# Variants of a minibinder against Protein MIX23

Target, Protein MIX23 from Endopterygota: MSAGGQCENFLEFQESIKQMRALDDNIIYMLNTSLPTESFKGQVNSEKVCSNLFNQLQQIHKSREKKINDCILSSAESLKKLRELRENNRDDVDIDKKFKSEQRKLRLLQSEVNVEDIVNQRSLKAFKERCRTYIRTSAT

Starting binder: QTYAAELEERMARLFAGLPPEHKGAFRRRMRRLRRLEAGGDGSEASEAAQRRARLERLSILVKMYLAQ

Predicted structure:
């Protein structure tokens, strides 16, 4: 049984992803307004702020990745089936239109993956600039 | 969670369908990405690297389905 979270209405999917990407900016804004200047107590508070907001950022990235992944896997399976149908029904205009539409959808999903990588790295860079010493592993 | 297992299955099917001359390069690229995905110690930087590798695998999957 196929998983939920498919992207049958692709325009709604694209808008949802765009809105989720804006949440990254909200996290970075909260980070920039929540970190105090240097004191011993400010440093402990900064560690908690960085840890909490980083967890939220990772959850947003995880949720967005799942939506993109599910849409891609669903669309890829649909394209495979449409390719087989088109090969067996070469004169069927409706099948050909559906096949081409699904190809276009997959091309747009490639762009979504490319943008996702860029957005993720930009958000992590902004976070790292403020929280570098608090998110390092403790390994020596 | 289950989407990582489904992605792995789909990549295996794509590998099986590759012409022999392309299988070596594909296997090397996938081994590198799997190493990145598996090598994390739970740190935030490691989680980010694992996600990057999964996104790259998704990109490869899309390109291969479009090329069929």
């Amino acid at each position: 049984m196929s998983a939920g979270g498919q992207c049958e209405n692709f325009l709604e999917f694209q808008e949802s992803i765009k809105q989720m990407r804006a949440l990254d900016d909200n996290i970075i804004y909260m980070l920039n307004t929540s970190l105090p200047t240097e004191s011993f107590k400010g440093q402990v508070n900064s560690e908690k702020v960085c840890s909490n907001l980083f967890n939220q950022l990772q959850q947003i990235h995880k949720s967005r990745e799942k939506k993109i992944n599910d849409c891609i896997l669903s669309s890829a399976e649909s394209l495979k089936k449409l390719r087989e149908l088109r090969e067996n029904n070469r004169d069927d205009v409706d099948i050909d239109k559906k096949f081409k539409s699904e190809q276009r959808k997959l091309r747009l999903l490639q762009s979504e993956v490319n943008v996702e990588d860029i957005v993720n790295q930009r958000s992590l860079k902004a976070f790292k600039e403020r929280c570098r010493t608090y998110i390092r592993t403790s390994a020596t | 969670q289950t989407y990582a297992a489904e992605l792995e299955e789909r990549m295996a099917r794509l590998f099986a369908g590759l012409p022999p001359e392309h299988k070596g390069a594909f296997r090397r690229r996938m081994r590198r990405l799997r190493r990145l995905e598996a090598g994390g110690d739970g740190s935030e930087a490691s989680e980010a690297a694992q996600r990057r590798a999964r996104l790259e695998r998704l990109s490869i999957l899309v390109k291969m389905y479009l090329a069929q």

All structures and binding effects described here were computed rather than measured, and would need to be confirmed by experiment.

## 1. L55Q

Under L55Q, predicted binding was worse than for the starting design, which remained the incumbent. Leu55, in binder helix 3, had rested against target Val113, Glu116 and Asp117, whereas glutamine only grazed them. Binder Arg51 also lost its salt bridge to target Glu65. The polar amide probably suited this patch less well than a nonpolar side chain.

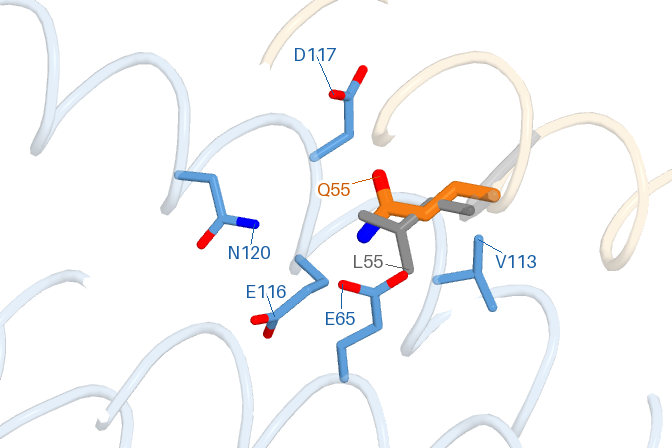
L55Q near target Val113, Glu116 and Asp117, with the old side chain gray, the new one orange and target residues blue. Only one of the repeated predictions is pictured each time, with dashes for its possible hydrogen bonds; the text counts only contacts that most of the models share.

## 2. R54F

For R54F, the prediction was a large regression from the incumbent. Arg54, in binder helix 3, had formed a salt bridge with target Glu65, which an uncharged aromatic ring cannot do. The variant could not be placed reliably on the target.

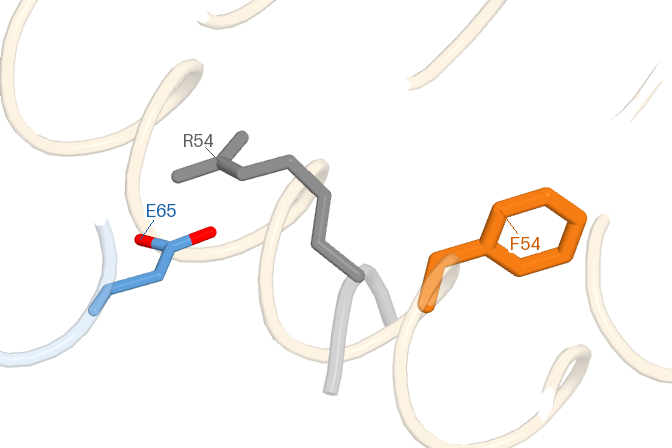
R54F laid onto the incumbent's pose, beside target Glu65.

## 3. L66E

The L66E variant was predicted to be a far weaker binder than the incumbent. Leu66, late in binder helix 3, had lain against target Gln103, Leu106 and Arg107. Glutamate held no consistent contact and the binder adopted a different pose, suggesting that nonpolar packing had anchored this end of the helix.

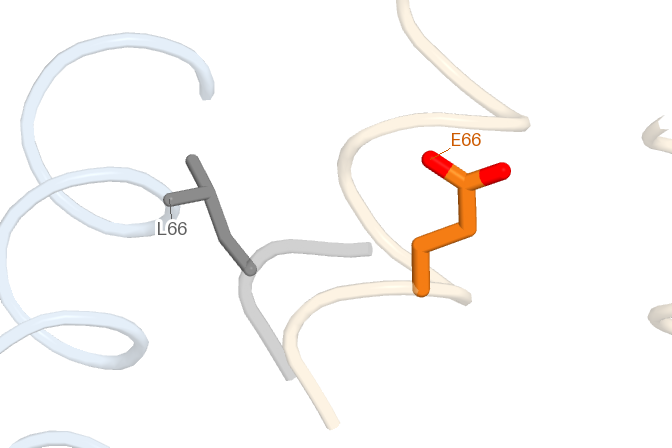
L66E, with the old binder laid onto the new pose.

## 4. Y3L and R10Q

Y3L and R10Q, both in binder helix 1, were together expected to leave binding about unchanged, and were not kept. Leu3 preserved tyrosine's packing against target Glu65, Lys66 and Asn69. Position 10 exchanged a salt bridge to target Glu77 for contact with target Leu73, while binder Arg13 took over the pairing with Glu77, perhaps compensating.

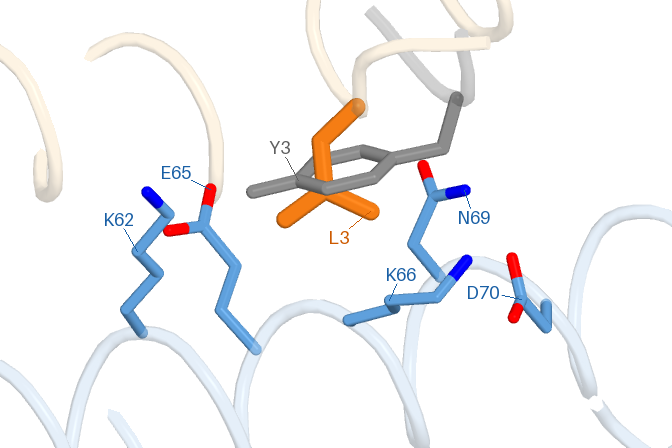
Y3L near target Glu65, Lys66 and Asn69.

## 5. R54E

Following R54E, the modelled complex was far less stable than the incumbent's, and no dependable pose emerged. The mutation replaced the positive partner of target Glu65 with a like charge. Together with R54F, this pointed to a need for the salt bridge from binder position 54.

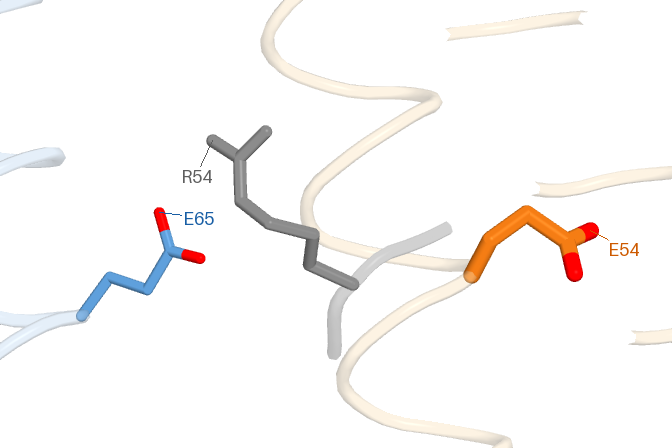
R54E superimposed on the incumbent's pose, beside target Glu65.

## 6. E6V and V62Q

With E6V and V62Q, binding was predicted to be far poorer, and the binder's placement became uncertain. Binder Glu6 in helix 1 had contacted target Leu73, and Val62 in helix 3 had nestled against target Ile72, Leu106 and Gln110. An amide in that largely nonpolar site was a plausible cause, but neither mutation was tested alone.

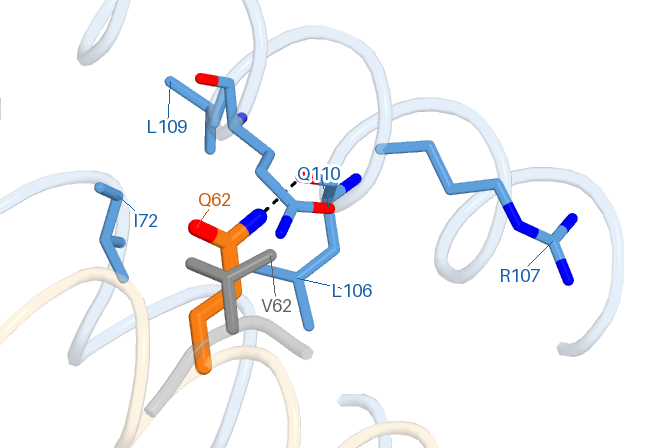
V62Q among target Ile72, Leu106 and Gln110.

## 7. R52E and L55Q

Under R52E and L55Q, computed binding was far worse than the incumbent's, with no well-defined pose. In binder helix 3, Arg52 had formed a salt bridge with target Asp117 and touched Gln121, next to the patch covered by Leu55. The loss exceeded that from L55Q alone, suggesting that the charge reversal added a cost in this combination.

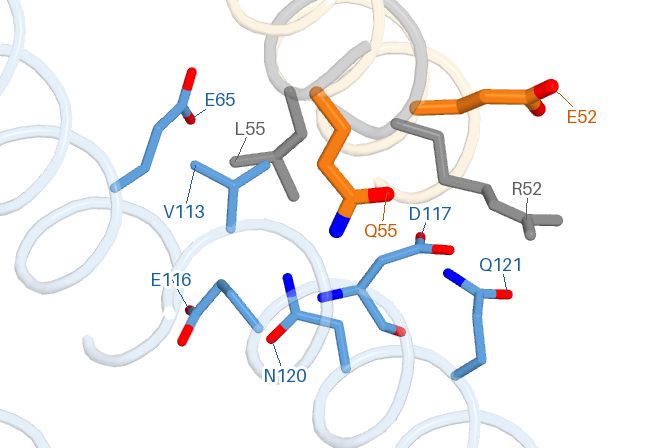
R52E and L55Q laid onto the incumbent's pose, near target Val113, Asp117 and Gln121.

## 8. Y65E

For Y65E, the prediction was essentially no change, and the incumbent stayed. Glutamate at this helix 3 position kept tyrosine's contact with target Ala76 and its backbone hydrogen bond to target Arg83, and added a salt bridge to that arginine. The aromatic ring thus appeared replaceable.

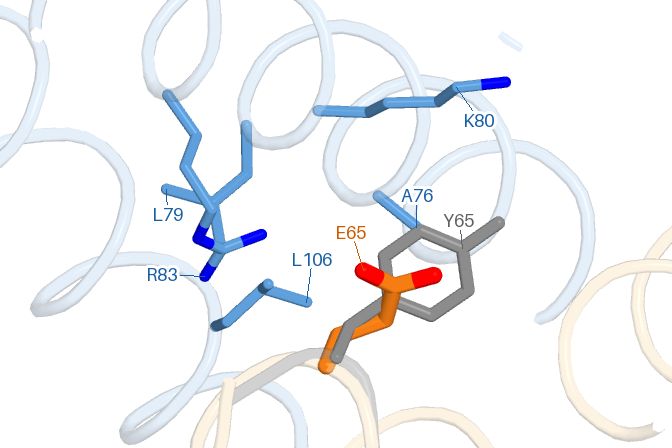
Y65E near target Ala76, Lys80 and Arg83.

## 9. E44S

The E44S variant was predicted to be a stronger binder and became the incumbent. Glu44, in a binder loop, had leaned on target Phe54, whereas serine made no persistent contact. Elsewhere, binder Leu7 and Arg10 gained packing against target Leu73, and binder Tyr3 traded contact with target Asn69 for a hydrogen bond to Asp70. Binder Tyr65 lost contact with target Ala76. The benefit may have been indirect, through the seating of helix 1.

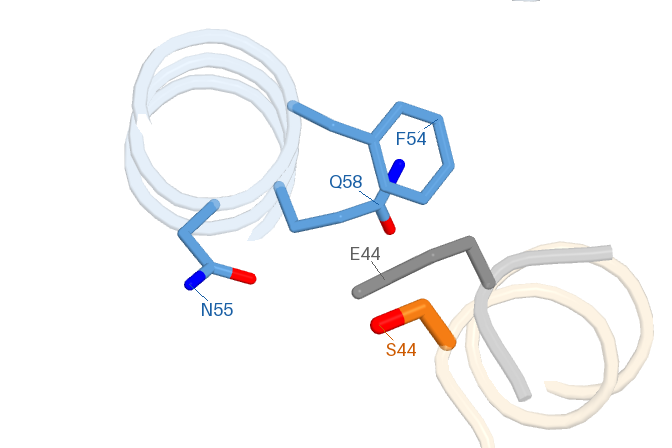
E44S near target Phe54, Asn55 and Gln58.

## 10. R52E

R52E, added to the E44S incumbent, was expected to leave binding about the same and was not retained. The salt bridge to target Asp117 gave way to a close approach of like charges, while binder Arg10 gained a bridge to target Asp70. The reversal was apparently tolerable with Leu55 and Ser44 present in the binder.

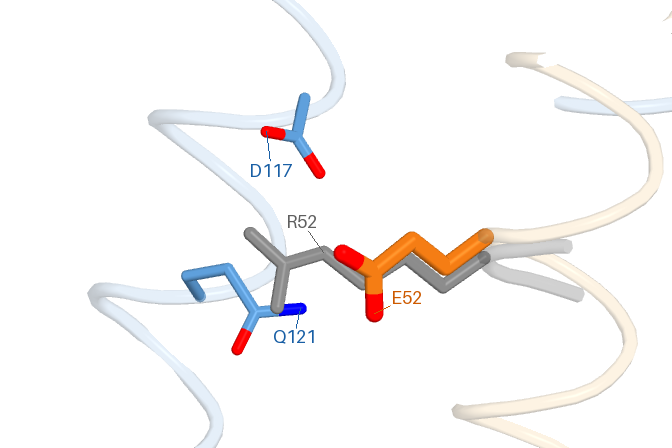
R52E beside target Asp117 and Gln121.

## 11. Y3H and S59P

Following Y3H and S59P, the modelled complex was far less stable. Binder His3 still met target Lys66 but lacked the hydrogen bond to Asp70. In helix 3, Pro59 lost serine's hydrogen bond to target Gln110, and binder Arg51 disengaged from target Gln58 and His61. Proline may have distorted the helix, although its effect was not isolated.

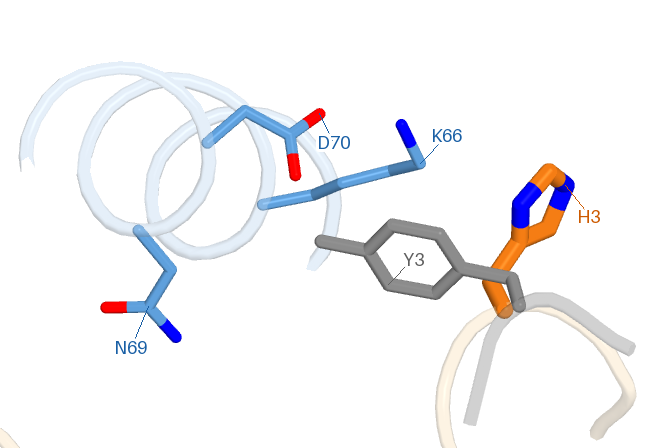
Y3H near target Lys66, Asn69 and Asp70.

## 12. L66A

With L66A, predicted binding was far poorer, and no reliable pose was found. In the incumbent, binder Leu66 lay against target Leu106 and Arg107. Because alanine is uncharged and favors helices, the result suggested a need for nonpolar bulk, consistent with L66E.

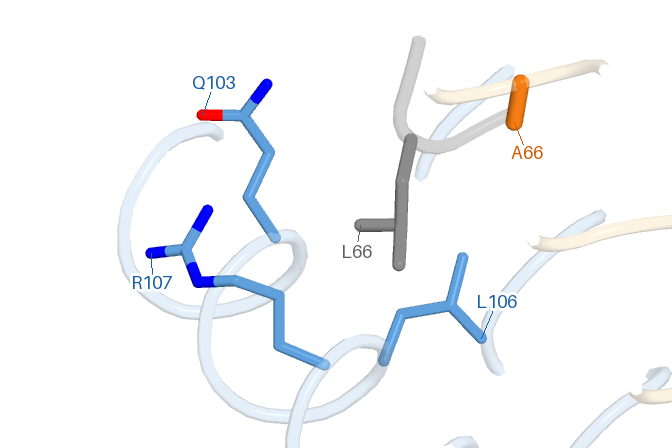
L66A laid onto the incumbent's pose, near target Gln103, Leu106 and Arg107.

## 13. R51V

Under R51V, computed binding was far worse, and the binder's position was unresolved. Arg51, in binder helix 3, had hydrogen-bonded to target Gln58, run alongside His61 and Lys62, and formed a salt bridge with Glu65. Valine presumably lacked both the reach and the charge to replace it.

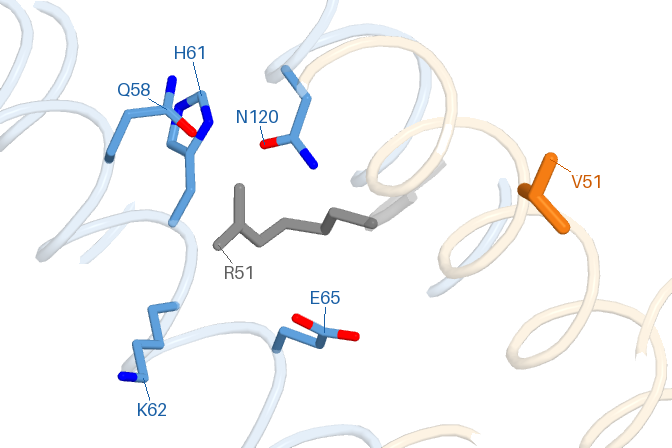
R51V superimposed on the incumbent's pose, near target Gln58, His61 and Glu65.

## 14. M11Y and L66D

For M11Y with L66D, the prediction was a large regression. In binder helix 1, Tyr11 kept methionine's contact with target Leu73 and added a hydrogen bond to Asn69. Binder Asp66 formed a salt bridge with target Arg107 and a backbone hydrogen bond to Gln103, but no longer met Leu106. Lost nonpolar packing would fit the other Leu66 variants, though M11Y may have contributed.

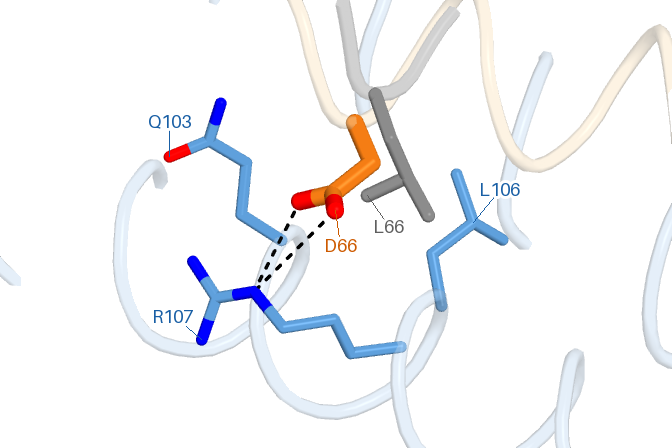
L66D beside target Gln103, Leu106 and Arg107.

## 15. L14K

The L14K variant was predicted to be a weaker binder than the incumbent. Leu14, in binder helix 1, had covered target Leu73, Ala76 and Glu77. Lysine found no stable partner, and binder Tyr3 and Leu7 also lost contacts, suggesting that the leucine helped hold this helix against the target.

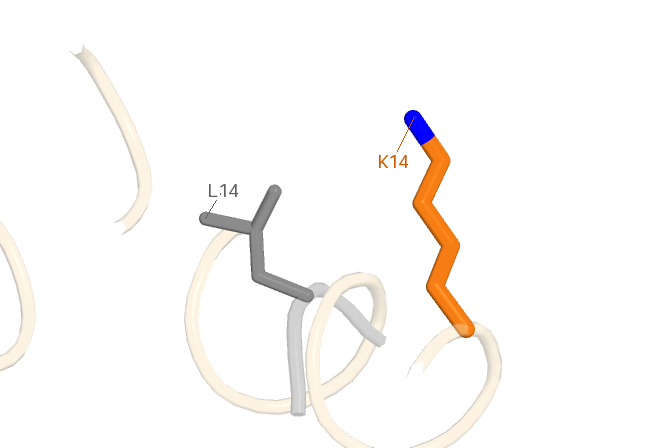
L14K, with the old binder laid onto the new pose.

## 16. Y3Q and L55V

Y3Q with L55V was expected to leave binding roughly unchanged and was not kept. Binder Gln3 retained contact with target Lys66 but lost the hydrogen bond to Asp70, and binder Val55 only brushed target Val113. The contrast with L55Q hinted that nonpolar character mattered more than size there, although a new salt bridge from binder Arg10 to target Asp70 may have compensated.

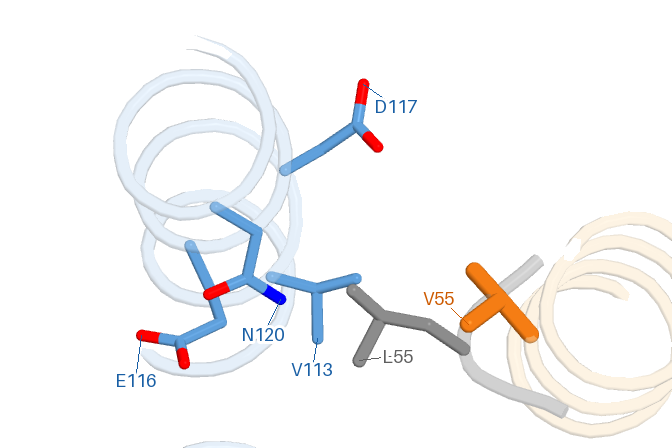
L55V near target Val113, Glu116 and Asp117.

## 17. K63D and Q68E

Following K63D and Q68E, the modelled complex was more stable, and both mutations were kept. In binder helix 3, Lys63 had scarcely reached target Gln110, whereas Asp63 hydrogen-bonded to it. At the binder's C-terminus, Glu68 lost glutamine's hydrogen bond to target Arg83 and only skimmed Gln103. Binder Ser59 gained a backbone hydrogen bond to Gln110. Closer engagement of Gln110 was a plausible explanation, but neither mutation could be credited alone.

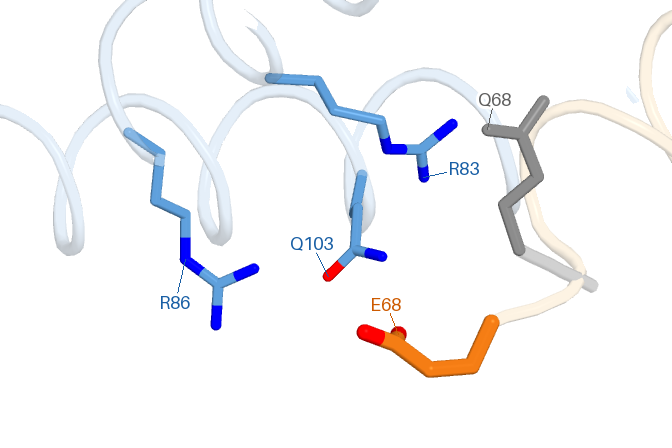
Q68E near target Arg83, Arg86 and Gln103.

## Final design and target preferences

The highest-ranked design carried E44S, K63D and Q68E. It was predicted to bind far better than the starting design, with a confidently modelled interface.

Final binder: QTYAAELEERMARLFAGLPPEHKGAFRRRMRRLRRLEAGGDGSSASEAAQRRARLERLSILVDMYLAE

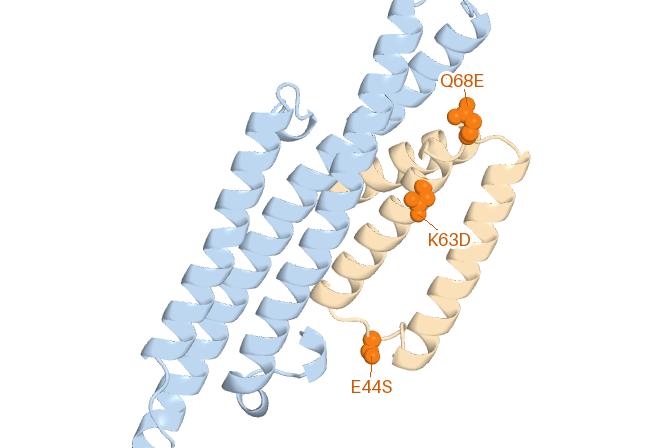
The final complex, with the target pale blue, the binder pale orange and side chains that differ from the start as orange spheres.

The predictions favored an interface carried mainly by binder helix 3. At one end, they favored arginines at 51 and 54 facing target Glu65, and at the other, a bulky nonpolar residue at 66 against target Leu106 and Arg107. Between them, binder Leu55, Leu58 and Val62 covered target Val113, Ile72, Leu73 and Leu106, while binder Ser59 and Asp63 hydrogen-bonded to target Gln110. In helix 1, leucine was preferred to lysine at 14, and in the loop, serine to glutamate at 44.

Binder positions 3, 10, 52 and 65 accepted substitutions in at least some combinations. The predictions argued against removing the arginine at 51 or 54, shrinking or charging Leu66, and placing polar side chains at 14 or 55. On the less certain evidence of paired mutations, they also disfavored proline at 59 and glutamine at 62.